Substitutions in an antibody Fv against a Megamonas transcriptional regulator

The target was a helix-turn-helix transcriptional regulator from Megamonas, possibly a single domain of it.

Target sequence: MSRLQVFILAELNVAQAFKKVRGITVKELADRIPIKSPVDTVYRNIKILIDEGFVEKGIKVGKSDSYYITEAGIVALKKEKN

Starting Fv, with heavy chain (HC) and light chain (LC) each numbered sequentially: VH: QVQLVQSGAEVKKPGSSVKVSCKASGGSINKFSISWVRQAPGQGLEWMGWIKAKYGATNYAQKFQGRVIITADESSNTAYMELNSLKSEDTAVYYCAKSGPLNDEDDDEETRITLHIWGQGTMVTVSS VL: DIVLTQTPLSLPVSLGDQASISCRSSQSVEDDDGYTYFHWYLQKPGQSPKLLIYKASDRYSGVPDRFSGSGSGTDFTLKISRVEAEDLGVYFCSQLLSGGRWTFGAGTKLELK

In silico complex, binder last:
Amino acid sequence: MSRLQVFILAELNVAQAFKKVRGITVKELADRIPIKSPVDTVYRNIKILIDEGFVEKGIKVGKSDSYYITEAGIVALKKEKN
Amino acid sequence: QVQLVQSGAEVKKPGSSVKVSCKASGGSINKFSISWVRQAPGQGLEWMGWIKAKYGATNYAQKFQGRVIITADESSNTAYMELNSLKSEDTAVYYCAKSGPLNDEDDDEETRITLHIWGQGTMVTVSS
Amino acid sequence: DIVLTQTPLSLPVSLGDQASISCRSSQSVEDDDGYTYFHWYLQKPGQSPKLLIYKASDRYSGVPDRFSGSGSGTDFTLKISRVEAEDLGVYFCSQLLSGGRWTFGAGTKLELK
């Protein structure tokens, strides 16, 4: 898992984004992760994490999609931190 | 280059359990995802779940939640699927199939988003 | 719950015919995120399924160009421009759903008349 992907999962976990109604947007993620990264780079890595089943699409926040970490994503994050 | 070789056919009684193995060669099981898919005689394909062995992460189809356990053993490069409380309708060929490599930004989508390598299948017959 | 409906269930052909197989998803797919992808697999008699087409239209490595896929939203089609004997078997559509879950259609058997 890349360093940016670990930071995305970690931020979703800290924000307690564990279900559809608690999803956070790509813009919020890009603003909150400790690495400065362009929004489209953050989005591309969110897409990979969704394809792997570690992140899911949440409810819309205005016009923007939101995202939350899955149970499998929490397990994967815990493995990466150990 | 990756190949998946499954354990042999099994005959089981109702109420028992079966554990099918899927041994990988040509690549480490920690670098990809293993899904289990079954096919009843004359029927279509049914996804059961996956494991990402590197993380010990699993995902199960709702139909099989509580009856299926998918595990992996890195030292033998083998994934396992255990199905409990067998019924006659569980008679099927059980396949393992690979996706991945995992989480690679530079890899092409054809391996990440597909089941592009399959084992040979394992027939499980559940009869009285 | 997403259901994939394939038509026809059986497609008798002569060698050299053009063949067309349809798959319809029960729910519209949003393309902007790429979360739900359509794929096509072929299972030849006595064999495991093999990937043919991913992302509706992209041929997997080694797949001949007589296979083409198309479609978007809920309606997807696989075409074979000239059927060869090695193309006989059962064709499955499949979708990768958000959260890393898989679904499959019931299959379309391509067989000789």

All structures and binding changes described here were computed predictions rather than experimental observations.

1. HC Y55R + L102F sharply decreased predicted affinity relative to the starting design, our first parent sequence. HC Tyr55, in CDR-H2, had rested against target Met1, Phe54, Ala76, Lys79 and Glu80, whereas HC Leu102, in CDR-H3, only grazed target Glu52. The variant could not be placed reliably. Losing the aromatic ring was a plausible cause, but either substitution could have contributed.

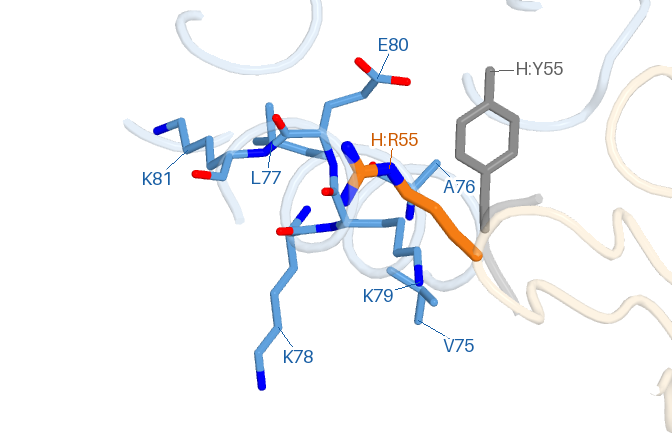
HC Y55R, overlaid on the parent pose near target Ala76, Lys79 and Glu80, with the old side chain gray, the new one orange and target residues blue. Here and below, any dashes link polar atoms that lie close in one sampled model; some don't hold up in repeat predictions, and the text doesn't count them.

2. HC L102R + LC G99M left predicted affinity about the same. HC Arg102 found no lasting partner, while LC Met99, in CDR-L3, turned glycine's faint contacts into packing against target Glu56 and Thr70. Polar contacts also appeared elsewhere, to target Glu56 and Glu80. These additions brought no net benefit, and the parent sequence stayed.

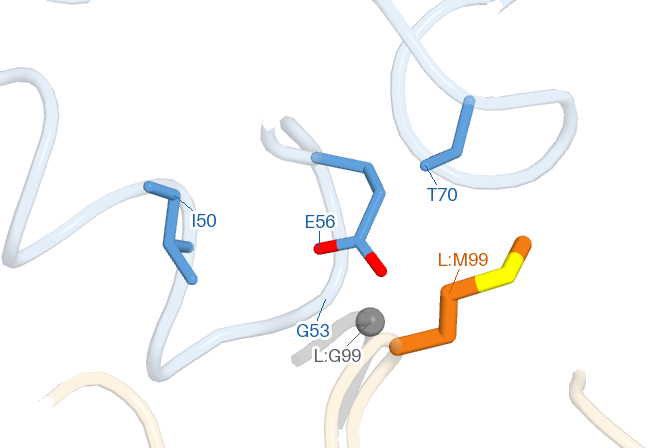
LC G99M beside target Ile50, Gly53, Glu56 and Thr70.

3. With HC R112M + LC S98F, predicted affinity fell steeply, and no dependable pose emerged. HC Arg112, in CDR-H3, had lain against target Ile48 and Asp51 and formed a salt bridge with the latter, which neutral methionine cannot do. LC Ser98 had only skimmed the target, so a bulky ring there may also have interfered.

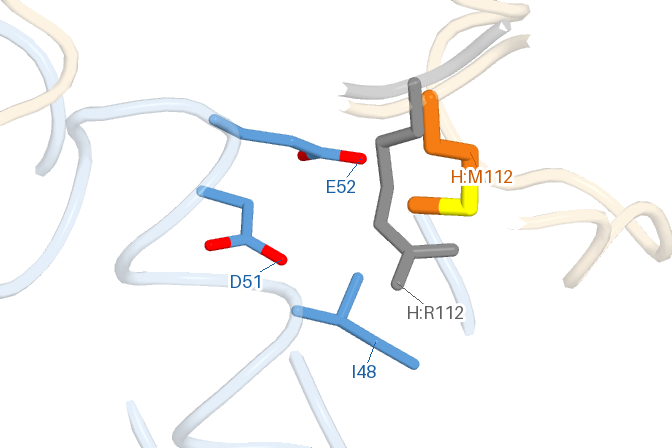
HC R112M near target Ile48, Asp51 and Glu52.

4. LC Y37R + S98P increased predicted affinity. In CDR-L1, LC Tyr37 had hydrogen-bonded to target Lys47; arginine instead packed against target Asp51 and formed a salt bridge with it. LC Pro98 remained marginal, much like the serine. Pairing a positive charge with that exposed acid seemed the likelier explanation, though proline might have steadied CDR-L3. Both substitutions entered the parent sequence.

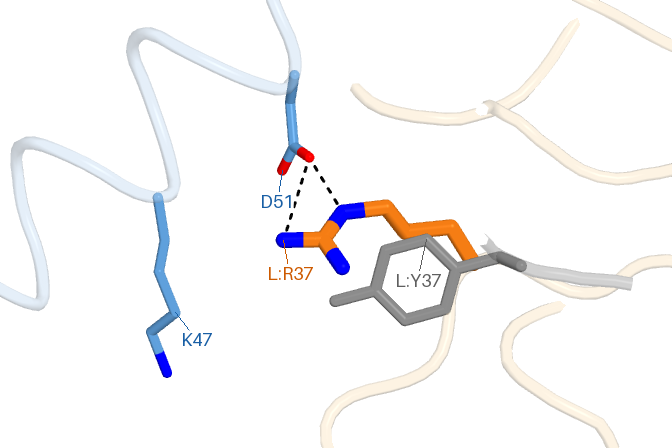
LC Y37R with target Lys47 and Asp51.

5. HC A57G produced a large decrease in predicted affinity. The alanine, in CDR-H2, had packed against target Ala72, while glycine merely brushed target Val75. Removing the methyl group may have both weakened a small hydrophobic contact and loosened the loop carrying HC Tyr55.

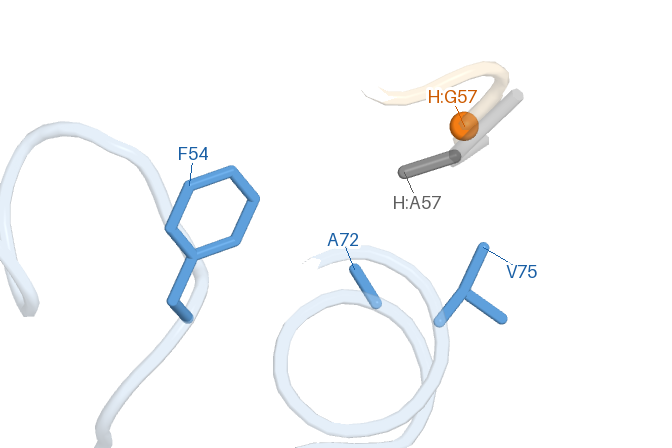
HC A57G near target Phe54, Ala72 and Val75.

6. Predicted affinity decreased with LC R37Y, which restored the tyrosine while keeping LC Pro98. Tyrosine packed against target Asp51 and hydrogen-bonded to both it and target Lys47, but the salt bridge was gone. This reversal isolated the value of arginine and suggested that charge mattered more here than neutral hydrogen bonds.

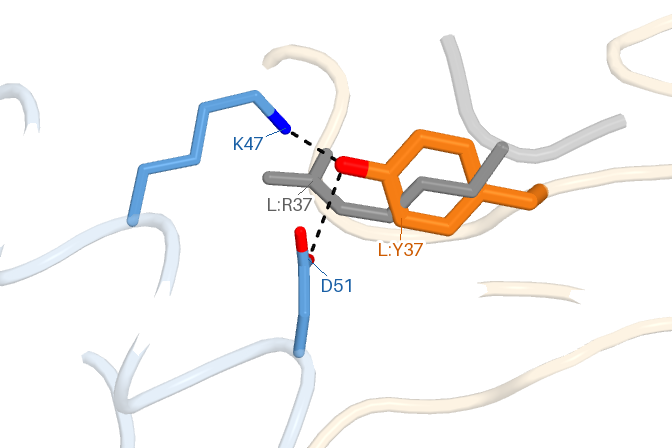
LC R37Y with target Lys47 and Asp51.

7. HC D104N made no appreciable difference to predicted affinity. The aspartate, in CDR-H3, had lightly touched target Gln5, and the asparagine was just as loosely associated with target Ile48. Charge at this peripheral position apparently mattered little, and the substitution was not kept.

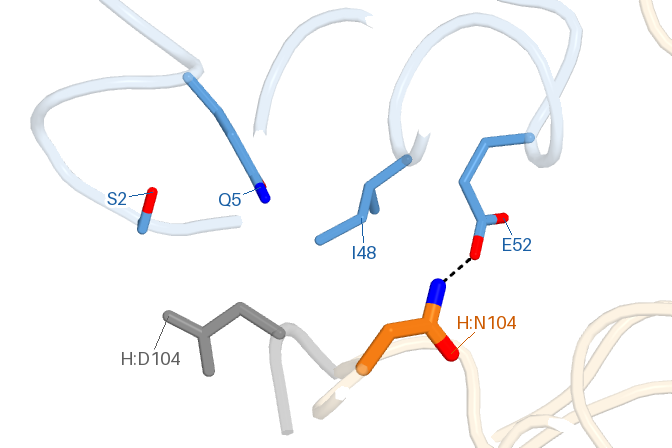
HC D104N near target Ser2, Gln5, Ile48 and Glu52.

8. LC G99A + R101P decreased predicted affinity. The backbone of LC Gly99 had hydrogen-bonded to the backbone of target Ile50 and to target Glu56, while LC Arg101 formed a salt bridge with Glu56. Alanine kept only a glancing contact with that glutamate, and proline had no persistent contact. Either lost polar pairing or a reshaped CDR-L3 could have been responsible.

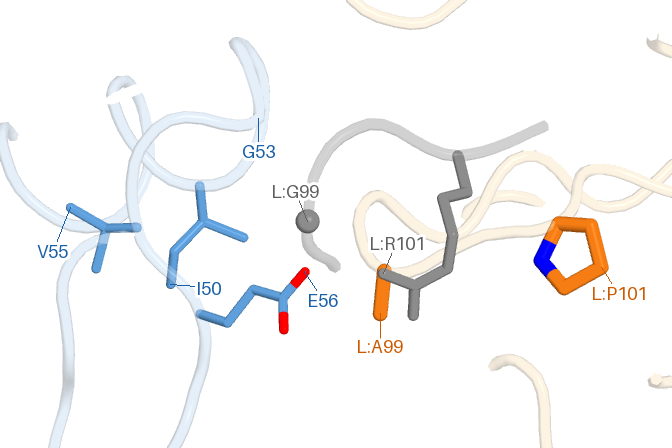
LC G99A + R101P beside target Ile50, Gly53, Val55 and Glu56.

9. LC G100A brought an increase in predicted affinity. Glycine had made a backbone hydrogen bond to the backbone of target Ile50; alanine instead packed against target Glu52, and HC Arg112 regained the packing on target Asp51 that it had lost in variant 4. The methyl group may have filled a small space or restrained CDR-L3. This variant became the parent sequence.

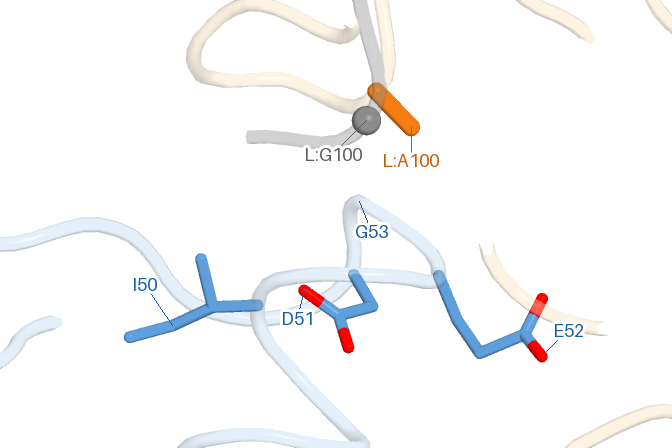
LC G100A beside target Ile50, Asp51, Glu52 and Gly53.

10. For HC Y55I + A57I, predicted affinity dropped substantially. HC Ile55 still met target Phe54, Ala76 and Lys79, but lost tyrosine's reach to Met1 and Glu80. HC Ile57 packed against target Ala72 and Val75, which alanine only grazed in this parent. A branched side chain probably covered the patch less well than a flat ring, although extra bulk at HC 57 could also have hurt.

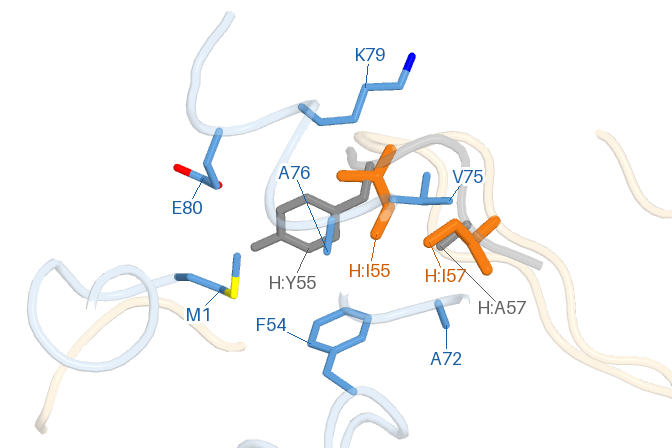
HC Y55I + A57I against target Met1, Phe54, Ala72, Val75, Ala76, Lys79 and Glu80.

11. LC Y35Q + L96F left predicted affinity essentially unchanged. LC Tyr35, in CDR-L1, had packed against target Lys47 and Asp51 and hydrogen-bonded to the latter; glutamine held none of these contacts. LC Phe96 packed against Asp51, which leucine had scarcely reached, and LC Asp32 gained a salt bridge with target Lys57. Gains and losses may have cancelled, and the parent sequence stayed.

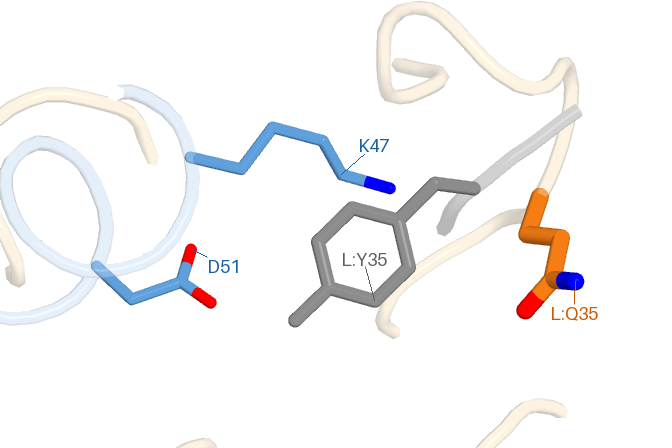
LC Y35Q near target Lys47 and Asp51.

12. Predicted affinity decreased with HC N103W. The backbone of HC Asn103, in CDR-H3, had hydrogen-bonded to target Gln5 and Glu52. Tryptophan packed against target Met1, Glu52 and Phe54, but those bonds disappeared. The large ring probably shifted the backbone, at a cost its packing did not repay.

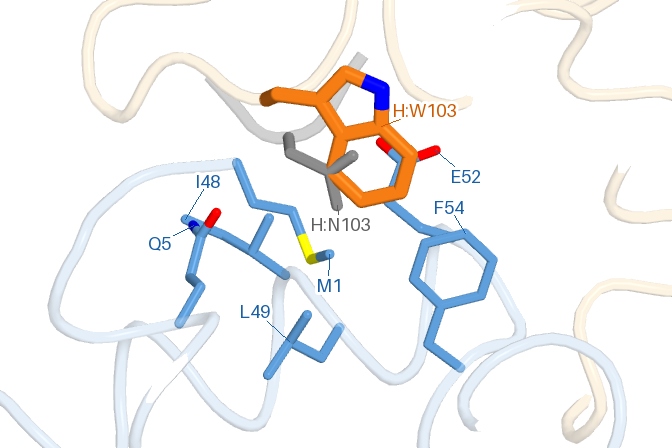
HC N103W among target Met1, Gln5, Ile48, Leu49, Glu52 and Phe54.

13. LC R37I also decreased predicted affinity. The salt bridge with target Asp51 gave way to a faint contact, as isoleucine is shorter and uncharged. Together with the tyrosine result, this supported a preference for a long, positive side chain at LC 37.

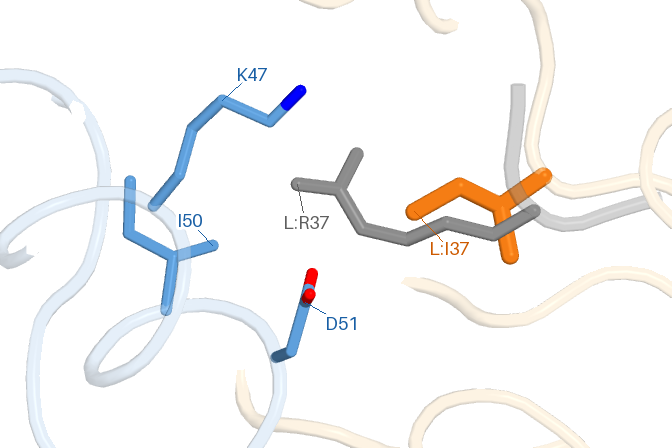
LC R37I near target Lys47, Ile50 and Asp51.

14. HC Y55K + G56V led to a steep decrease in predicted affinity. HC Lys55 retained tyrosine's packing on only target Phe54 and Ala76. HC Val56 packed against target Lys79, whereas glycine had just brushed target Val75. A flexible chain was probably a poor stand-in for the ring, and valine may have strained the CDR-H2 turn.

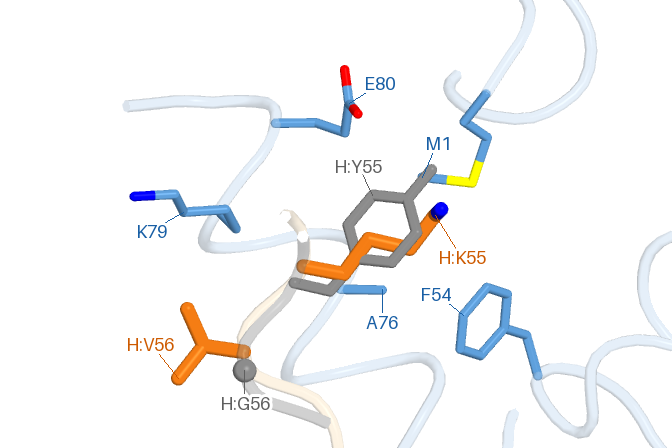
HC Y55K + G56V against target Met1, Phe54, Ala76, Lys79 and Glu80.

15. Predicted affinity held roughly steady with LC D32H. The aspartate, in CDR-L1, had sat close to the like-charged target Asp65, while histidine only skimmed target Lys57 and Asp65. Any repulsion at this edge was apparently mild, and the parent sequence kept its aspartate.

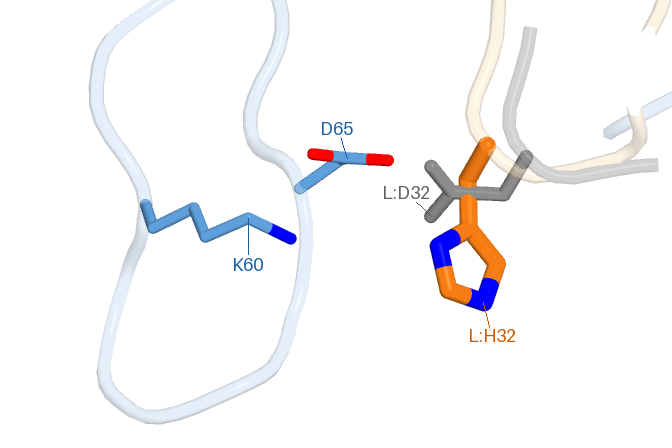
LC D32H near target Lys60 and Asp65.

16. HC I113R + LC D31E decreased predicted affinity. HC Arg113 kept isoleucine's packing on target Asp51 and added a salt bridge, while LC Glu31 turned a weak contact with target Lys47 into a salt bridge. However, HC Arg112 lost its hold on Asp51, and HC Lys52 lost its hydrogen bond to the backbone of target Glu52. The adjacent arginines may have competed for the same acid.

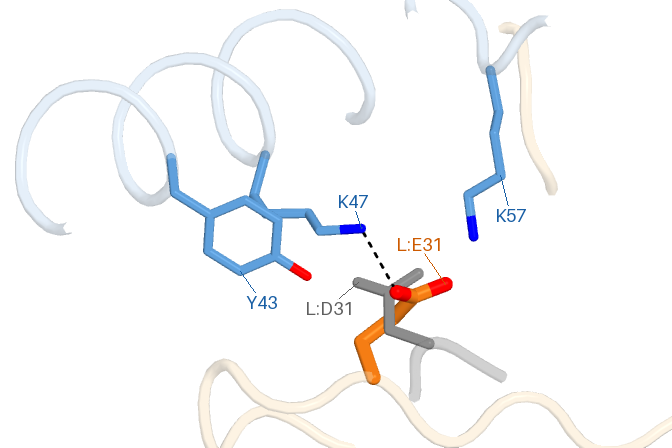
LC D31E near target Tyr43, Lys47 and Lys57.

17. With HC Y55D + LC D31F, predicted affinity decreased greatly, and the complex had no trustworthy pose. LC Asp31 had been peripheral, near target Tyr43, Lys47 and Lys57, whereas HC Tyr55 had covered a broad patch. A short acid would plausibly suit target Phe54 and Glu80 poorly, though the new phenylalanine could not be ruled out as a cause.

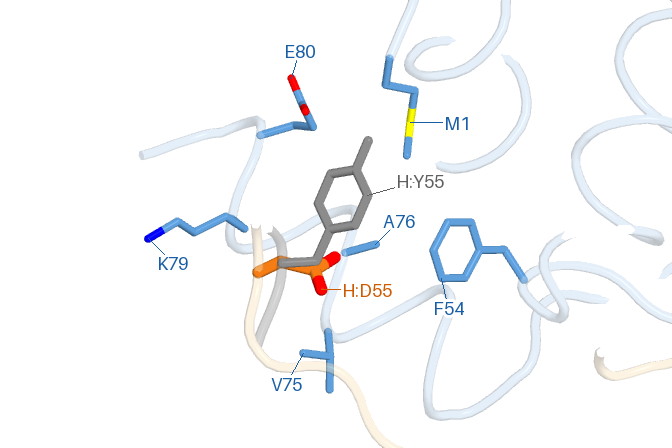
HC Y55D, overlaid on the parent pose near target Met1, Phe54, Val75, Ala76, Lys79 and Glu80.

The best design was variant 9, carrying LC Y37R + S98P + G100A. It had a confidently modelled interface and a large increase in predicted affinity over the start.

Final sequence: VH: QVQLVQSGAEVKKPGSSVKVSCKASGGSINKFSISWVRQAPGQGLEWMGWIKAKYGATNYAQKFQGRVIITADESSNTAYMELNSLKSEDTAVYYCAKSGPLNDEDDDEETRITLHIWGQGTMVTVSS VL: DIVLTQTPLSLPVSLGDQASISCRSSQSVEDDDGYTRFHWYLQKPGQSPKLLIYKASDRYSGVPDRFSGSGSGTDFTLKISRVEAEDLGVYFCSQLLPGARWTFGAGTKLELK

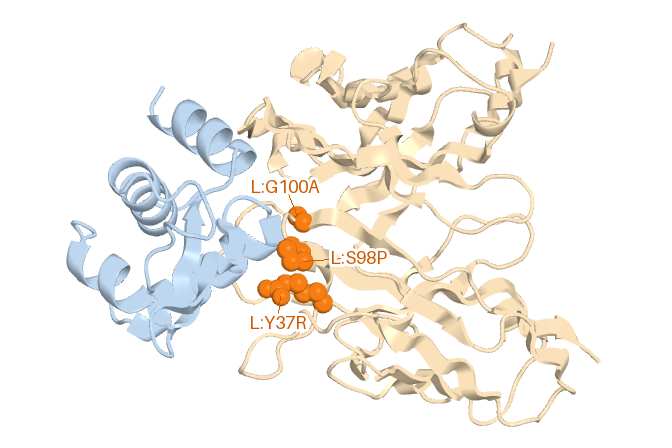
The whole final complex, with the target pale blue, the binder pale orange and side chains that differ from the start as orange spheres.

What, then, did this target want? The predictions favored positive partners for the acids on its helix: LC Arg37 and HC Arg112 at target Asp51, and HC Lys52 at target Glu52. Of these, only LC Arg37 was tested alone. HC Ile113 and LC Tyr35 packed around Asp51, while a small methyl group at LC 100 and the backbone of HC Asn103 met Glu52. At the patch around target Phe54 and Ala76, the predictions favored tyrosine at HC 55, with alanine nearby at HC 57. Every variant lacking that tyrosine lost heavily in predicted affinity, although each also carried a second substitution.

The predictions argued against glycine at HC 57, a bulky ring at HC 103 and uncharged replacements at LC 37. Less certainly, they discouraged disturbing LC Gly99 and Arg101 together or crowding another arginine beside HC Arg112. Removing peripheral charges made little difference, and new contacts were no guarantee of higher predicted affinity, particularly when established ones were lost.